Editing a minibinder against the bacterial enamine deaminase RidA

The target was the bacterial enamine deaminase RidA: MPVIKHNPKELFPQYRCYSHAMEIRGDSRMLVISGLNGYLADGKTMPESFEEQAEVIWTHIQTLLRSAGMDLHNLVSVRTYLADPSYDEANVRTRVKVLGTHEPTLTVVCCRLLDPKWKLEVEAVAAT

The starting binder was: SLSELRGYRILKVKVYKTKDGNYAVYITIEKDGKILSYQFVVSKDSGINFNITEEQVMELLDKVL

Predicted structure:
Amino acid sequence: MPVIKHNPKELFPQYRCYSHAMEIRGDSRMLVISGLNGYLADGKTMPESFEEQAEVIWTHIQTLLRSAGMDLHNLVSVRTYLADPSYDEANVRTRVKVLGTHEPTLTVVCCRLLDPKWKLEVEAVAAT
Amino acid sequence: SLSELRGYRILKVKVYKTKDGNYAVYITIEKDGKILSYQFVVSKDSGINFNITEEQVMELLDKVL
Repeated sequence: MPVIKHNPKELFPQYRCYSHAMEIRGDSRMLVISGLNGYLADGKTMPESFEEQAEVIWTHIQTLLRSAGMDLHNLVSVRTYLADPSYDEANVRTRVKVLGTHEPTLTVVCCRLLDPKWKLEVEAVAAT
Repeated sequence: SLSELRGYRILKVKVYKTKDGNYAVYITIEKDGKILSYQFVVSKDSGINFNITEEQVMELLDKVL
């Protein structure tokens, strides 16, 4: 079942690479991905830098997608929670590198994360 | 490179030591215009460490490609 992008001209143009909305039709399979932090696969070790935590998270997202027979092009929604707004430039660079031309819906906000070493947390939804 | 002959290009390899003393290997490749990322946890006794070779990276990728 195709996922359909909706970017009507009546709305402002997107500031960055994302879609205003994505529609999921019919009997689609959905994968709802819990918020991930930059822990390595052991669940214990976390790299210090923002860039490394983000790269680890995106590797985990791809691992989860593959476990469901999906890939990055199936992402419909990506929500990112940053520990500090200064991380947003690196956040955008990492996401654009990973997603290429794929433009899911996005939310990026800053908030206090549960552990001070966490520089970001990412949750996502995918559909096929 | 040897990876390009197999249809992909290795973009980045990062090795971490886990708290268990094993190694976590994170590999990013380009294949068919897509950026793909994989992770592997390997035993400290495997011969894989911070000095991982391209041949060892390709052996890991053979398990998933």

All structures and effects on binding described here were computed, not measured.

The first variant combined Y16E and I35Y in the starting binder, which served as the reference. Binder Y16 had packed against target L40, P47 and E52 and hydrogen-bonded to E52, while I35 only grazed Q62, L72, K97 and V98. Predicted binding strength was far lower than for the reference. No reliable binding arrangement emerged. Replacing an aromatic ring with an acid beside target E52 was a plausible cause, although the edits were not separated.

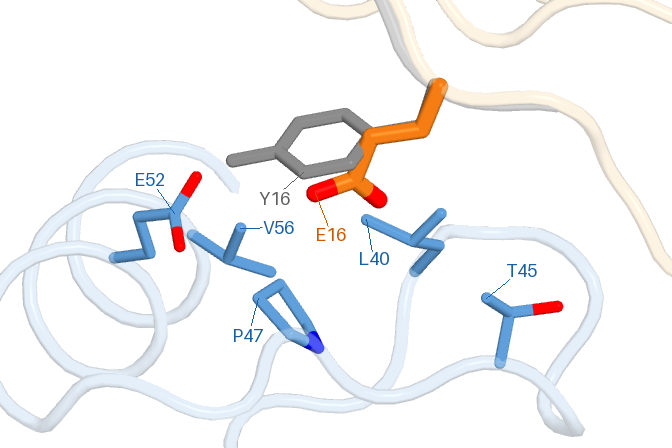
Y16E overlaid on the reference pose near target L40, P47 and E52, with the old side chain gray, the new one orange and target residues blue. Each close-up shows one of several predicted models, with close polar atoms joined by dashes; the text goes by what most predictions agree on, which may be fewer bonds.

Y38Q replaced a binder tyrosine that lay against target R66. The edit was predicted to destabilize binding. The glutamine hydrogen-bonded to R66, but elsewhere the salt bridge from binder D20 to target K44 disappeared, which may have contributed to the decline.

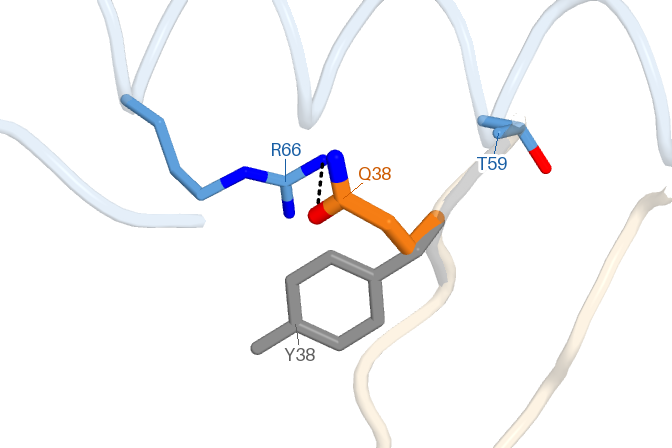
Y38Q beside target T59 and R66.

K14Y changed the binder lysine that formed a salt bridge with target E52. The change hurt modelled binding badly. The binder could not be placed with confidence, suggesting that this acidic part of the target needed a positive partner, which tyrosine could not supply.

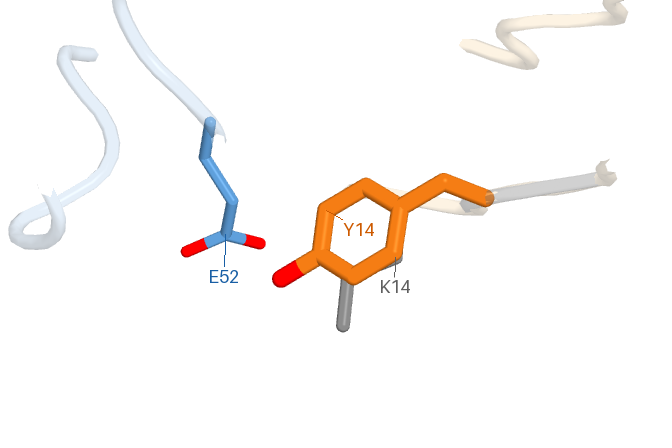
K14Y overlaid on the reference pose beside target E52.

K17L and S37K were made together. Binder K17 had lightly touched target T45, while S37 rested on T59 and made backbone hydrogen bonds to Q62 and R66. With both edits applied, predicted binding went down sharply. No dependable pose was found. A lysine at position 37 might have been repelled by target R66, but either edit could have been responsible.

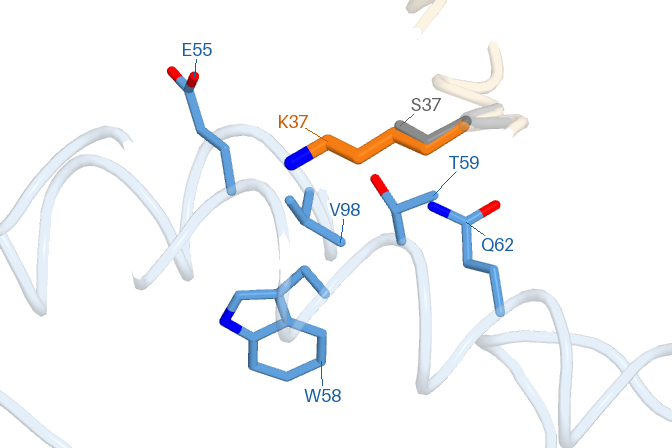
S37K overlaid on the reference pose near target E55, W58, T59 and Q62.

S37H altered the same binder serine, with its contacts to target T59, Q62 and R66. Carrying it, the binder was expected to attach about as firmly as the reference, and the edit was not kept. Histidine preserved the backbone hydrogen bonds and packed against both T59 and Q62, so the site apparently had room for a larger side chain without rewarding it.

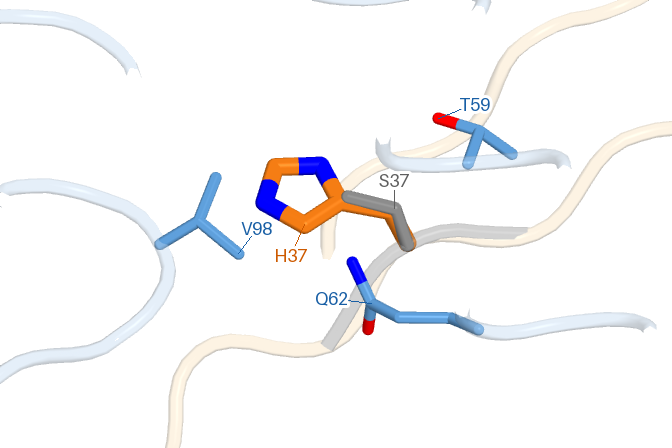
S37H among target T59, Q62 and V98.

S37V and Y38F changed that serine along with the neighbouring binder tyrosine, which leaned on target R66. Computed binding deteriorated. The pose was too uncertain to assign contacts. Each edit removed a hydroxyl and valine added branching near the backbone, but their effects could not be told apart.

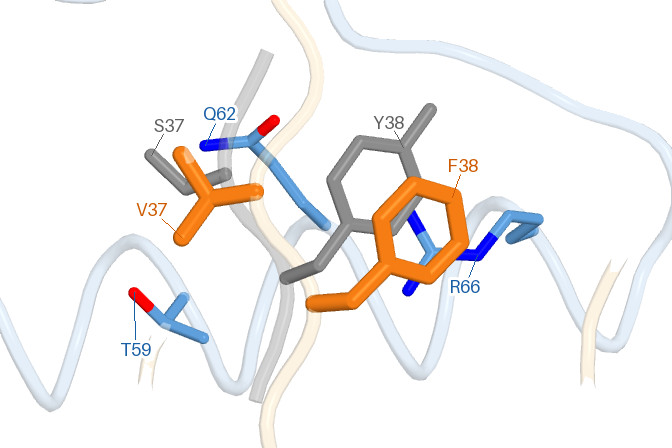
S37V and Y38F with target T59, Q62 and R66.

Y16A trimmed away the binder ring that covered target L40, P47 and E52, along with its hydrogen bond to E52. Modelled binding seemed far weaker than for the reference. No convincing complex formed. This single edit implicated Y16 directly, probably because alanine was too short to cover the nonpolar surface of L40 and P47.

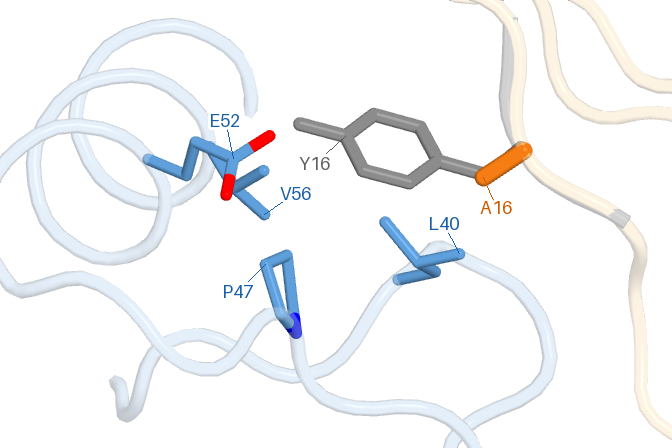
Y16A overlaid on the reference pose near target L40, P47, E52 and V56.

Y38N put a short amide in place of the binder ring lying on target R66. The predicted effect on binding was neutral, and the reference stayed. Asparagine only brushed T59 and R66. The ring therefore seemed dispensable, and its loss alone could not explain the Y38Q result.

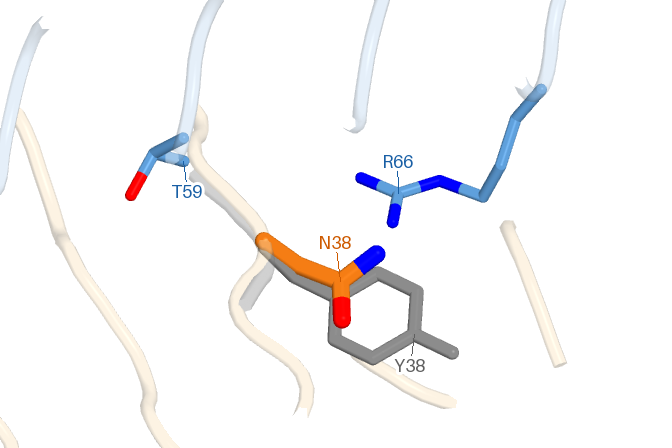
Y38N beside target T59 and R66.

D20W was paired with L36N. Binder D20, in a loop, had formed a salt bridge with target K44, whereas L36 scarcely reached Q62. Together the changes severely hurt predicted binding. The variant had no well-defined pose. Loss of the charge pair was a reasonable explanation, though L36N may have shared the blame.

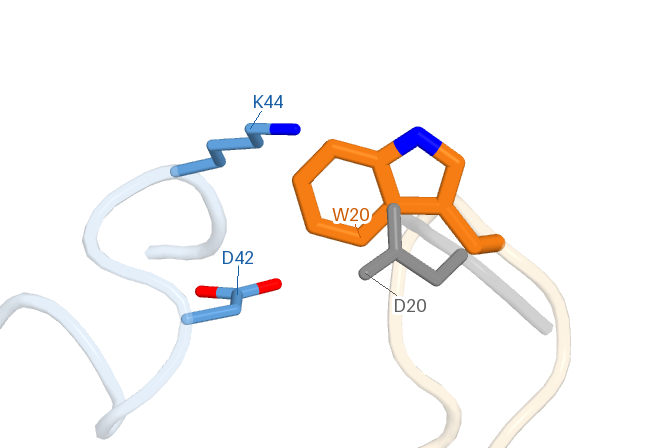
D20W overlaid on the reference pose near target D42 and K44.

K31R and M58V changed the binder's second strand and second helix, respectively, at positions with no persistent target contact. With these edits, computed binding went up, and the variant became the reference. Neither new residue made steady contact either, so the contacts did not explain the gain, and neither edit could be credited alone.

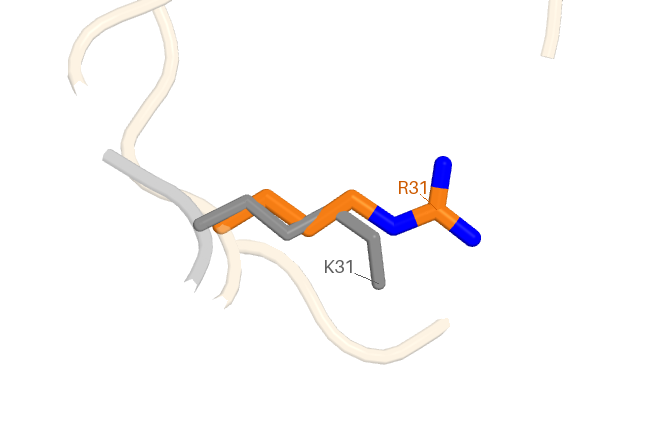
K31R, with no target residue close enough to be drawn.

Y26W enlarged a residue on the binder's second strand that packed against target L40, V56 and T59 and hydrogen-bonded to the backbone of A41. Carrying tryptophan, the binder was expected to attach far less firmly. It could not be positioned reliably. The larger ring probably fitted poorly, and it lacked the hydroxyl that suited the A41 backbone.

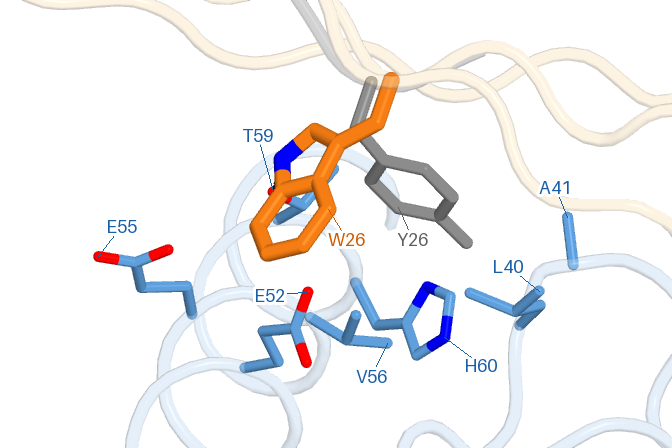
Y26W among target L40, A41, V56, T59 and H60.

Q39P replaced a glutamine on the binder's third strand that, in the reference, touched target A41 and T59 and hydrogen-bonded to H60 and T63. Predicted binding improved, and the edit was carried forward. Proline packed against T59 and H60, while binder Y26 gained packing and a hydrogen bond with H60. Binder Y16 lost its contacts with target E52. The compact proline may have let Y26 settle against the target helix, outweighing the lost bonds.

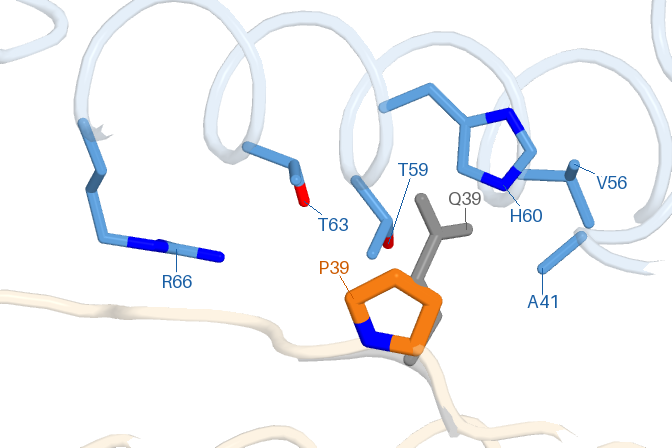
Q39P near target A41, T59, H60 and T63.

K17R and P39D were then combined. Binder K17 had skimmed target T45, and P39 sat against T59 and H60. Computed binding strength fell far below that of the reference. R17 remained marginal, while D39 packed only on T59. Binder Y26 lost its hydrogen bond to H60 and S37 lost hydrogen bonds to T59 and Q62, although Y16 regained its contacts with E52. The cost of burying a charge at position 39 seemed the likelier cause, but K17R was not tested alone.

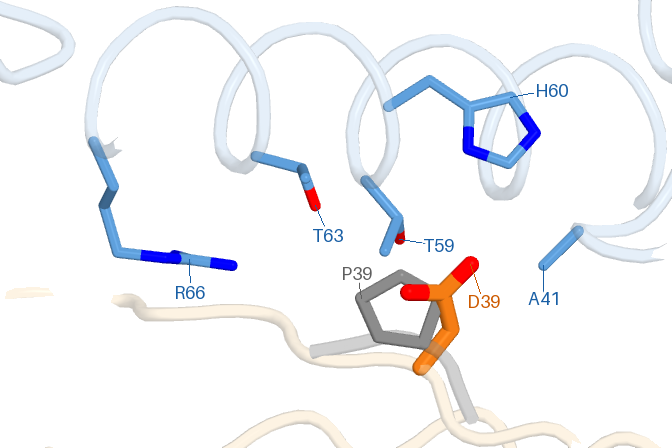
P39D near target A41, T59, H60 and T63.

Y16M and A24D changed two binder residues that both rested on target L40, with Y16 also covering P47. The pair was predicted to be strongly destabilizing for binding. No trustworthy pose remained. Flexible methionine may have been a poor substitute for the ring, and aspartate would have brought a charge against nonpolar L40.

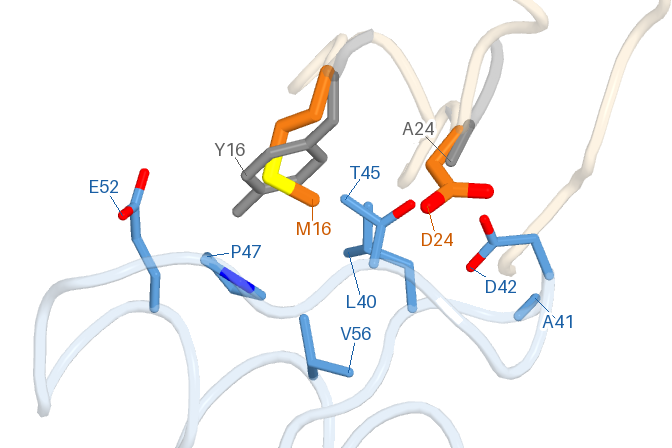
Y16M and A24D overlaid on the reference pose near target L40, D42 and P47.

K34N replaced a binder lysine that formed a salt bridge with target D71 in the reference. The change was roughly neutral for modelled binding and was not retained. Asparagine made only glancing contact with target H73. The bridge apparently contributed little, perhaps because water competed for both charges.

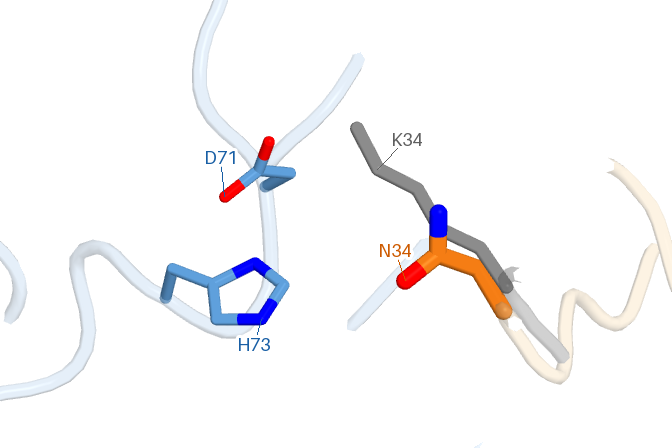
K34N beside target D71 and H73.

K12H changed the lysine on the binder's first strand that formed a salt bridge with target E55. With histidine there, predicted binding went down. H12 hardly reached E55, presumably being too short and too weakly charged to replace lysine. Elsewhere, binder Y16 regained packing on target E52, and binder S37 lost hydrogen bonds to T59 and Q62.

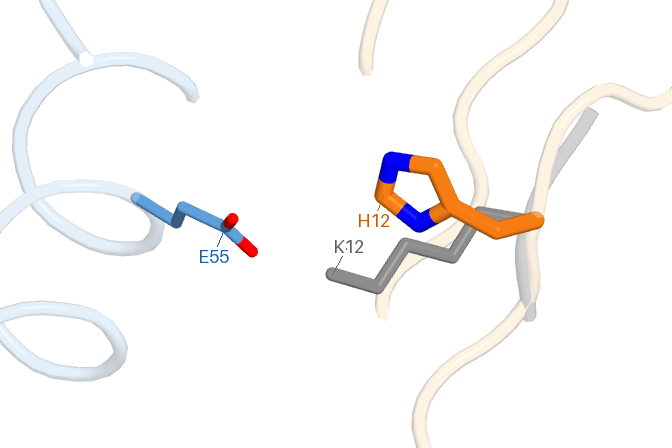
K12H beside target E55.

L36R replaced a leucine on the binder's third strand that only grazed target Q62. Carrying arginine, the binder was expected to attach more firmly, and this variant became the reference. R36 formed a salt bridge with target D71 and packed against L72. Its charged tip and long stem probably suited these adjacent acidic and nonpolar residues. Binder S37 again lost hydrogen bonds to T59 and Q62, though its backbone bonds remained, so that loss need not have caused the earlier declines.

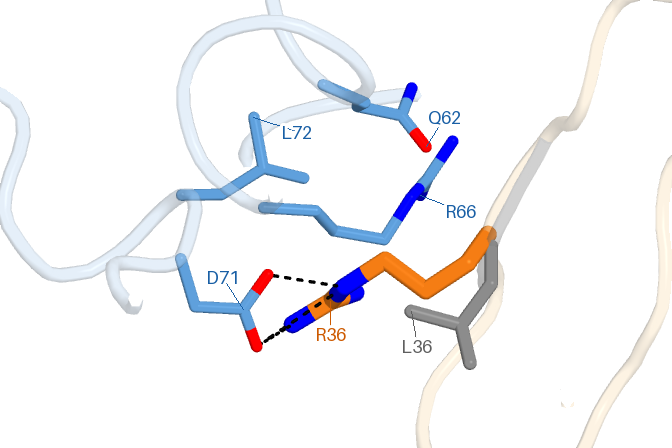
L36R among target Q62, R66, D71 and L72.

The best design carried K31R, L36R, Q39P and M58V. It had a confidently modelled interface and was predicted to bind far better than the starting binder.

Its sequence was: SLSELRGYRILKVKVYKTKDGNYAVYITIERDGKIRSYPFVVSKDSGINFNITEEQVVELLDKVL

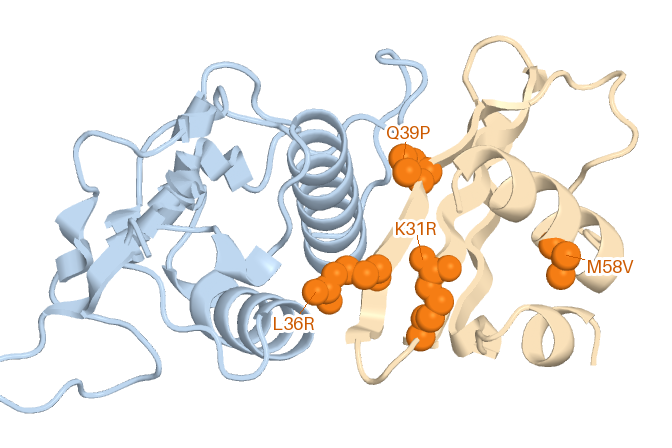
The whole final complex, with the target pale blue, the binder pale orange and the side chains that differ from the start as orange spheres.

Against RidA, the predictions favored two tyrosines at the heart of the binder's interface: Y16 over target L40 and P47, and Y26 against L40, V56, T59 and H60, with hydrogen bonds to H60 and the A41 backbone. Beside them, proline was preferred at binder position 39, against target T59 and H60, and a small alanine at position 24 lay on L40. Around this core, the predictions favored complementary charges, pairing binder K12 with target E55, K14 with E52, R36 with D71 and, less certainly, D20 with K44.

Binder positions 34, 37 and 38 were more forgiving, accepting asparagine, histidine and asparagine, respectively, although glutamine at 38 was disfavored. The predictions argued against removing the ring at 16, enlarging it at 26, or giving up the lysines at 12 and 14. On the weaker evidence of paired edits, they also argued against acids at 16, 24 and 39, where the binder packed against the target.